# Designing a minibinder against a Spo0A homolog

A methionine near the C terminus of the target stands at the centre of this binding site, offering both a greasy side chain to pack against and a backbone to hydrogen bond with. The target is the stage 0 sporulation protein A homolog from Butyrivibrio, and the binder is a four-helix protein of 68 residues. Every structure and binding outcome described here is computed, not measured.

Target sequence: MDIGTFNIAICDDDRELHNEIIGLCNSFFIDKKVNYKVYSYYSGEEIIKETDRHIDLVFLDIEMGGIDGLSVMERLEKMPNVLNIVFVSSHHEFAGDAYGYKTLGFIQKPIKETDFNSRIQKVYKRVISDALVVFSDNCGDYHLRKSDIIYLKADSNYCDIHTIQKTIVTSYTLKKCESILGGMPFLRVHRSYLINVNKISNLSGAYINLITKESIPIGKSYKDTALRSYRQYLYEGMSV

Starting binder: MKMDLEKGRRNLEELGFTEEQAQYLISSQSRAFGLSEEEAEELLLFSIENGLADPEEGFRAFQEARAQ

Predicted complex (target, then binder):
Amino acid sequence: MDIGTFNIAICDDDRELHNEIIGLCNSFFIDKKVNYKVYSYYSGEEIIKETDRHIDLVFLDIEMGGIDGLSVMERLEKMPNVLNIVFVSSHHEFAGDAYGYKTLGFIQKPIKETDFNSRIQKVYKRVISDALVVFSDNCGDYHLRKSDIIYLKADSNYCDIHTIQKTIVTSYTLKKCESILGGMPFLRVHRSYLINVNKISNLSGAYINLITKESIPIGKSYKDTALRSYRQYLYEGMSV
Amino acid sequence: MKMDLEKGRRNLEELGFTEEQAQYLISSQSRAFGLSEEEAEELLLFSIENGLADPEEGFRAFQEARAQ
């Protein structure tokens, strides 16, 4: 699995906080197989001018001088190069205020390593789940984002990879494709079907209905294991 | 996103969530998001109906759906 460089921005006028967060990032990523970079912005004005650099996560201080952090968040919500925001605040009561679309929560100062690790782990999982996968076979090279894949169907000697844009054909077996995709959110529900559980709309008896309105049969021998796995995925994901 | 709580309840039962698992999620999300237990149950059913495993994403979508 290859996600390239995980880009983190810190937006806080306190330079010592930048050093603290950088240290926590180093500790979190030391045993990960991913490159990361941390970019420091010392004012809201500085970060809102950053229109070119891809930023997976901003740690944003709501208590900065100048324009306040909620005003900065409103601007970042409209910037396509910024994906996720975590607020850093001395005020715990800020939780439950209006979140923007990209806001993943907050960390209360003084920063505890366990709180930091919990928040960055969630963002890391999101970035991993949207990682590129490469299928290189005799039909060609296919670069796909996992989040663009809806399901795979075995069809004779080939597999059809159904994505949000088009269907791609690979000569890999469904088992090989499953190995390349690396497990959840991809779930084997039938001898011929591997689905992205994030694309499920609902269950209906022996079928899984996708957000595309397609229905996928659940193989009888797969049903108990597939439902248990999906339940556990939801349970673990929803646990706060 | 759909706000069909009876569909969410049917999905929760079909997936085989135990009463203990459902109550744990309700209590923890009630505490995390400042919701009543009734509201947190609605959030759980909404999240199950729409396949939203991420609690913050689910909460944001839930609030948006309720506002309509």

That methionine is Met238. Binder residues Leu25, Ser47 and Ile48 pack around it, while Gln29 and Ala53 hydrogen bond to its backbone. Nearby, the binder's Phe17, Gln21, Tyr24 and Leu25 gather on target Tyr235.

Each design is made from, and compared with, the best one so far, called the baseline. Edits are always to the binder, and every residue numbered above 68 belongs to the target.

## Helix 2 and the flanking contacts

The first design changes Tyr24 to Met and Gln29 to Arg, which is predicted to be highly detrimental to binding. In the baseline, Tyr24 lies against target Tyr235 and Gln29 bonds to the Met238 backbone. The variant cannot be placed reliably on the target. Disturbing either contact could be responsible.

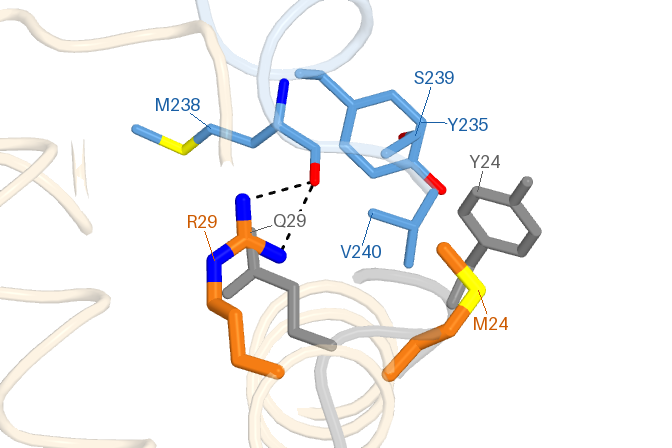
Tyr24 to Met and Gln29 to Arg, with old side chains gray, new ones orange, and target Tyr235, Met238, Ser239 and Val240 blue. These views use one predicted model apiece and draw its polar contacts as dashes; the description keeps to bonds found in a majority of the models.

With Glu14 to Asp and Phe59 to Val, the binder is expected to bind about as well as the baseline. Glu14 grazes target Leu203, Gly205 and Leu227, and the shorter Asp grazes only Leu227. Neither residue at position 59 has a lasting target contact. Ser47 also slips off Met238, at little apparent cost. The edits are not kept.

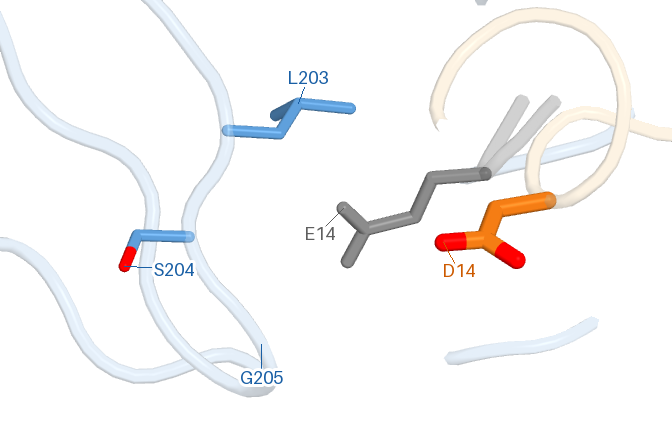
Glu14 to Asp beside target Leu203, Ser204 and Gly205.

After Asp54 to Tyr and Glu57 to Arg, predicted affinity stays roughly level. Position 54 trades a salt bridge with target Arg126 for packing on Leu104, Lys122 and Arg126, plus a hydrogen bond to the Lys122 backbone. Where Glu57 only brushed Arg126, Arg57 bonds to Asn84 and the Tyr101 backbone and rests on Lys102 and Leu104.

However, Arg57 brings a positive charge close to Arg126, Ser47 leaves Met238, and Pro55 leaves Val240. Gains and losses may cancel, and the baseline stands.

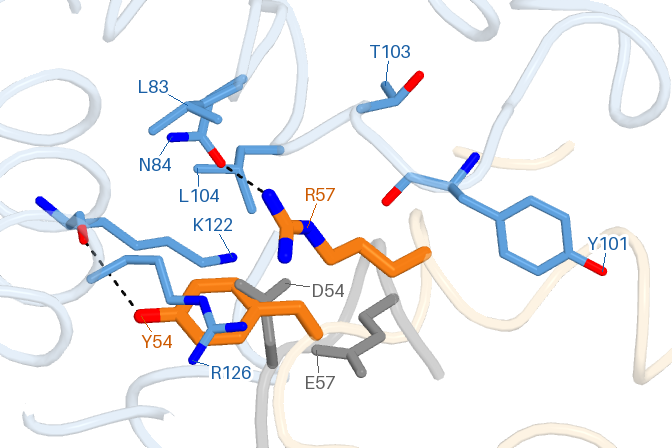
Asp54 to Tyr and Glu57 to Arg among target residues including Asn84, Tyr101, Leu104, Lys122 and Arg126.

For modelled binding, Glu14 to Arg is essentially neutral. Arg14 skims the same target residues as Glu14, along with Ser204. Since reversing the charge changes so little, charge seems unimportant here. The baseline keeps Glu14.

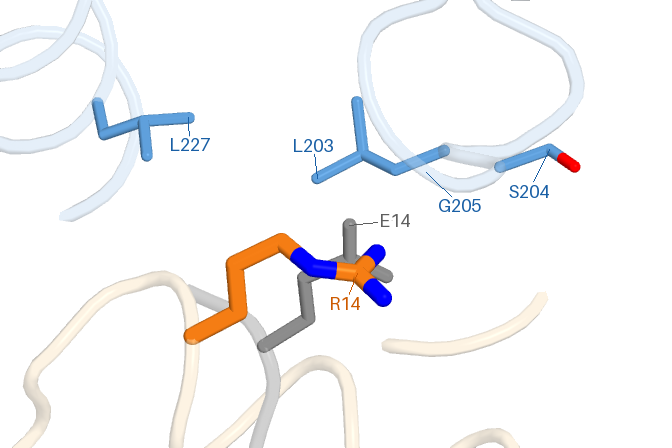
Glu14 to Arg near target Leu203, Ser204, Gly205 and Leu227.

## The loops and their neighbouring helices

Combining Gln29 to Phe with Ala53 to Leu gives a design predicted to bind far worse than the baseline. Ala53 normally sits against target Tyr233 and Leu234 and shares a backbone hydrogen bond with Met238. No dependable pose emerges for the variant. Phe cannot make the side-chain hydrogen bond of Gln29, and Leu may crowd the space around Ala53, but these effects cannot be separated.

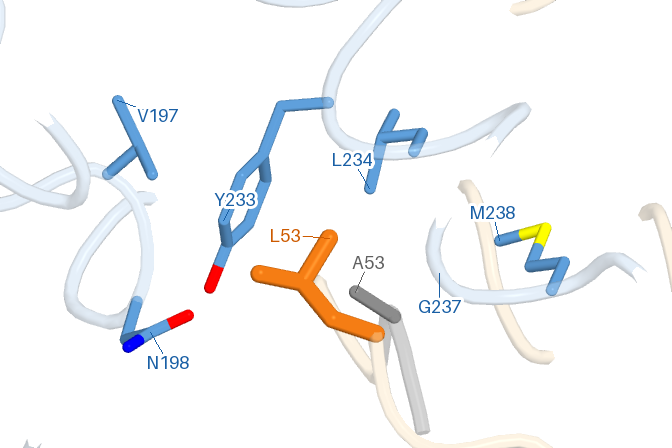
Ala53 to Leu in superimposed designs, near target Tyr233, Leu234, Gly237 and Met238.

With Gly16 to Tyr and Gln21 to Tyr, affinity is expected to fall sharply. Gly16 lies in a loop at the edge of target Arg231, and Gln21 packs against Tyr235. The new contacts are unknown because the binder's placement becomes uncertain. The loop may need the flexibility of glycine, or position 21 may lack room for a ring.

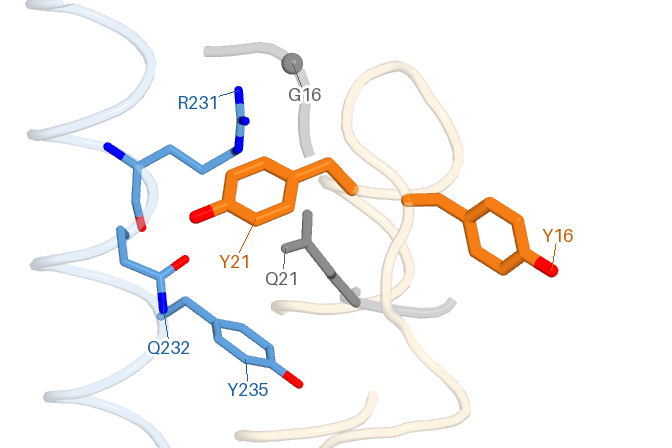
Gly16 to Tyr and Gln21 to Tyr in superimposed designs, with target Arg231, Gln232 and Tyr235.

Lys2 to Gln is about neutral for predicted binding. Neither side chain settles against the target, which plausibly explains why the edit matters so little. It is not carried forward.

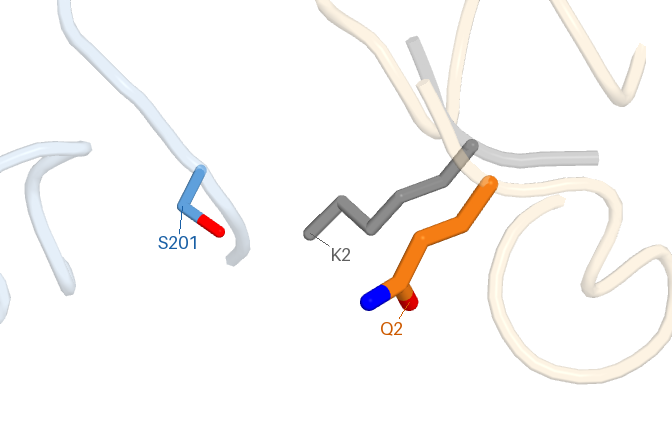
Lys2 to Gln, shown with target Ser201.

Relative to the baseline, the design with Gln23 to Ala and Gln29 to Lys is computed to bind much worse. It has no trustworthy bound pose. Gln23 makes no stable target contact, so suspicion falls on losing Gln29 and its bond to Met238, although an effect of Ala23 is not excluded.

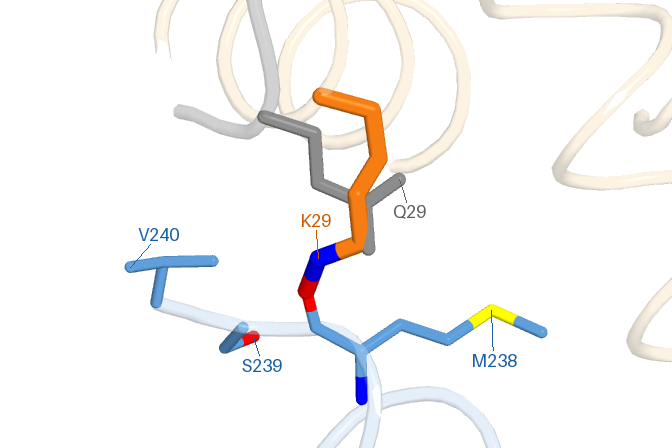
Gln29 to Lys beside target Met238, Ser239 and Val240.

## Helices 3 and 4, and the Tyr235 patch

On changing Glu56 to Asp, expected affinity hardly moves. The shorter acid loses the salt bridges to target Arg119 and Lys122, while binder Ser28 gains a hydrogen bond to the Val240 backbone. Either the bridges contribute little or the new bond compensates. The starting design remains the baseline.

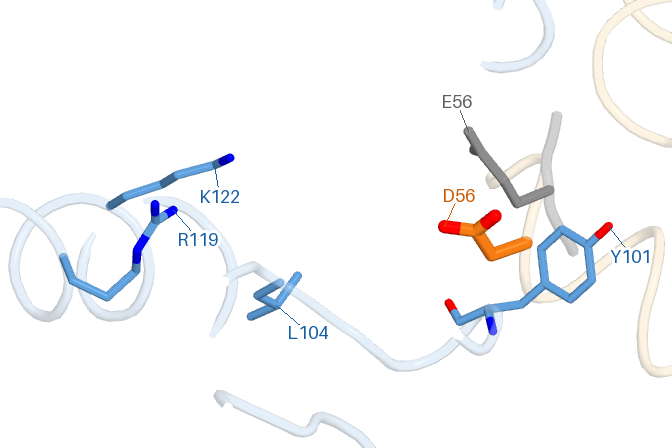
Glu56 to Asp with target Tyr101, Leu104, Arg119 and Lys122.

Together, Gly51 to Ala and Arg60 to Val are predicted to benefit binding. Gly51 scarcely reaches target Tyr230, whereas Ala51 packs against Ile200. Val60 gives up all that Arg60 did: packing on Tyr101 and hydrogen bonding to the backbones of Tyr101 and Thr103. Ser47 also loosens from Met238.

The new nonpolar contact may outweigh these losses, though neither edit is tested alone. Both enter the baseline.

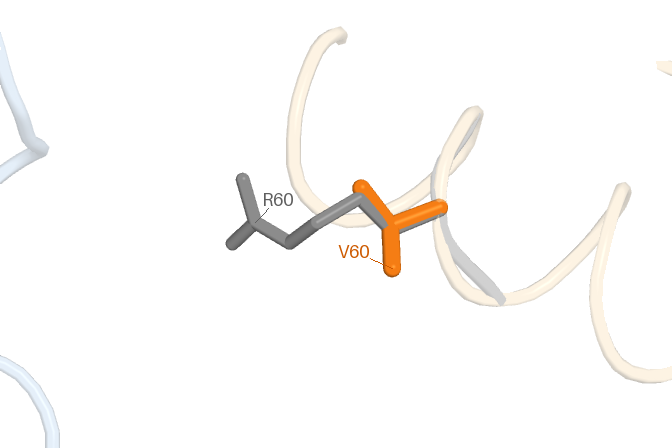
Arg60 to Val, with the two designs superimposed.

Against this baseline, Gly16 to Glu with Gln21 to Tyr is expected to bind far worse. Gly16 now has a backbone hydrogen bond to target Arg231, and Gln21 still rests on Tyr235, but the variant finds no convincing pose. Tyr21 has fared badly with two different partners, yet both also remove Gly16, so the cause stays ambiguous.

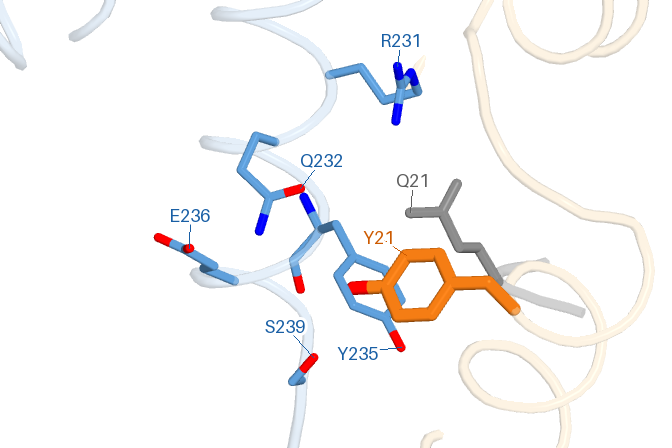
Gln21 to Tyr in superimposed designs, near target Arg231, Gln232, Tyr235 and Glu236.

When Ser47 is changed to Ile, modelled affinity drops steeply. Ile47 packs against target Met238, which Ser47 only grazes in this baseline, and binder Leu44 joins it. Meanwhile Ala53 loses its backbone hydrogen bond with Met238, and Leu25 leaves Ser239. The extra bulk seems to shift the target's tail, so that added packing costs a more valuable fit.

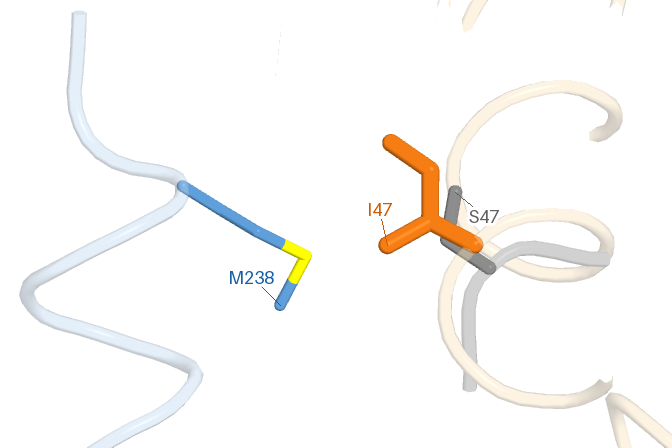
Ser47 to Ile next to target Met238.

Glu49 to Gln is beneficial for computed binding and is carried forward. Both side chains make only glancing contact with target Ser201 and Asn202. The edit removes a negative charge, but the contacts do not explain the gain.

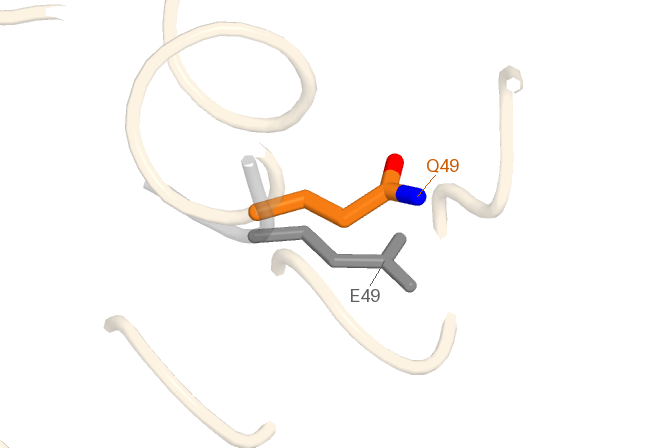
Glu49 to Gln on the binder.

## Helices 1 and 2

The design with Glu14 to Phe and Gln49 to Arg is predicted to bind better than the baseline. Glu14 merely brushes target Leu227, while Phe14 nestles against Gly205, Ile218, Lys223 and Leu227. Binder Asn11 gains a hydrogen bond to the Leu203 backbone, and Leu15 gives up its contact with Leu227. Arg49, like Gln49, only skirts Ser201 and Asn202.

A ring plausibly suits this largely nonpolar patch better than Glu, Asp or Arg, though Arg49 may also contribute. Both edits join the baseline.

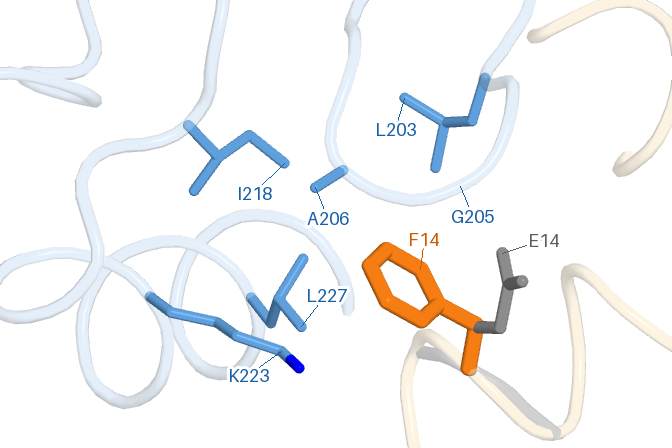
Glu14 to Phe in superimposed designs, with target Leu203, Gly205, Ile218, Lys223 and Leu227.

With Gln29 to Arg alone, affinity is predicted to decrease greatly. Arg29 keeps the hydrogen bond to the target's Met238 backbone, and both it and Leu44 gain packing on that residue. Elsewhere, Lys7 loses a hydrogen bond to Asn202 and Leu25 parts from Ser239. Taken with the Phe and Lys designs, this suggests that the size and neutral amide of Gln matter, beyond the hydrogen bond itself.

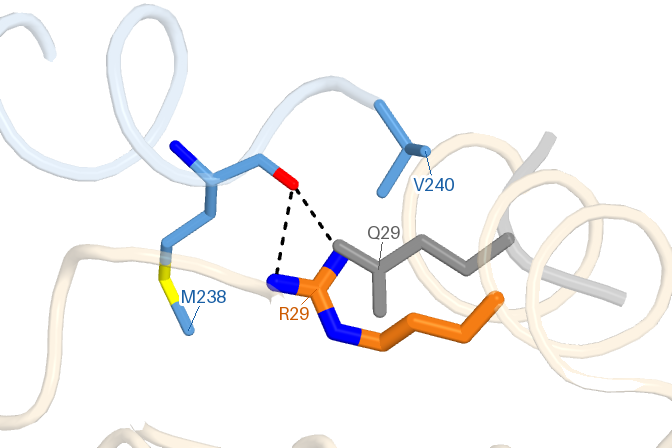
Gln29 to Arg beside target Met238 and Val240.

Leu15 to Phe is strongly detrimental to predicted binding. Leu15 fits against target Leu203 and Tyr230, and its backbone bonds to Arg231. With Phe, the binder cannot be positioned with confidence. Both side chains are hydrophobic, so the likely problem is the size and shape of the ring.

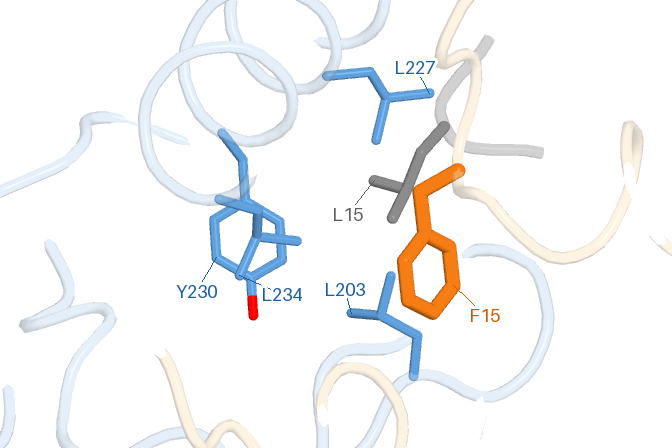
Leu15 to Phe in superimposed designs, among target Leu203, Leu227, Tyr230 and Leu234.

Compared with the baseline, Asn11 to Phe with Gln21 to Tyr is modelled to bind far worse. No reliable complex is obtained. Phe cannot replace the hydrogen bond from Asn11 to the target's Leu203 backbone, and Tyr21 may disturb the packing on Tyr235. Gly16 is intact this time, which strengthens the case against Tyr21 without isolating it.

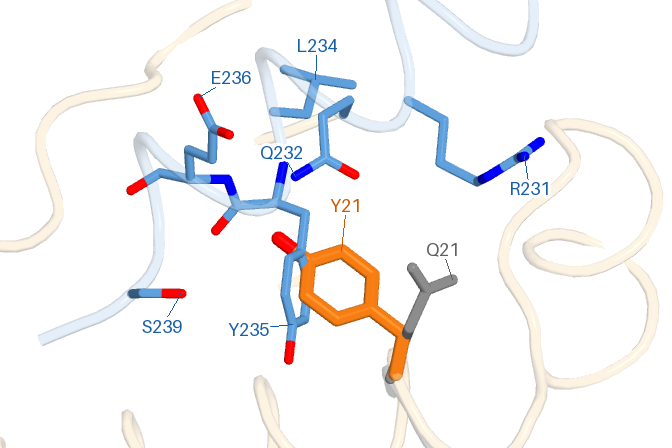
Gln21 to Tyr in superimposed designs, with target Arg231, Leu234, Tyr235 and Ser239.

## What the target wants from a binder

The best design overall carries Glu14 to Phe, Glu49 to Arg, Gly51 to Ala and Arg60 to Val. It is predicted to bind far better than the starting design, and its interface is modelled with confidence.

Final binder: MKMDLEKGRRNLEFLGFTEEQAQYLISSQSRAFGLSEEEAEELLLFSIRNALADPEEGFVAFQEARAQ

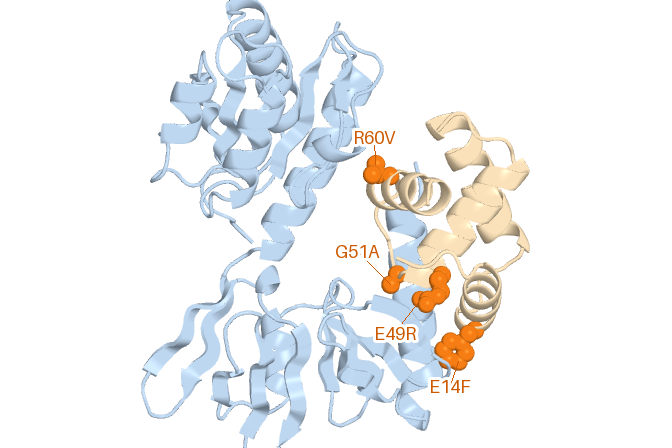
The final complex, with the target pale blue, the binder pale orange, and side chains that differ from the start as orange spheres.

The predictions favor preserving the close fit around target Met238 and Tyr235. At Met238, this means hydrogen bonds from Gln29 and the Ala53 backbone, nonpolar packing from Leu25, Ile48 and Pro55, and a small residue at position 47. At Tyr235, the best design retains Phe17, Gln21 and Tyr24, with Gly16 in the adjoining loop. Against Leu203 and Tyr230, leucine is preferred to phenylalanine at position 15.

Around this core, the predictions favor designs with an aromatic ring at position 14, facing target Ile218 and Leu227, and alanine at position 51, facing Ile200, although each arrives with a second edit. Position 49 does better with Gln than Glu, and is Arg in the best design. Polar contacts from binder positions 54 to 60 appear negotiable, since adding them brings no clear gain and removing them no clear loss.

The edits to avoid, according to the predictions, are those that enlarge core residues: Phe at 15, Arg at 29 and Ile at 47, and probably Tyr at 21 and Lys or Phe at 29.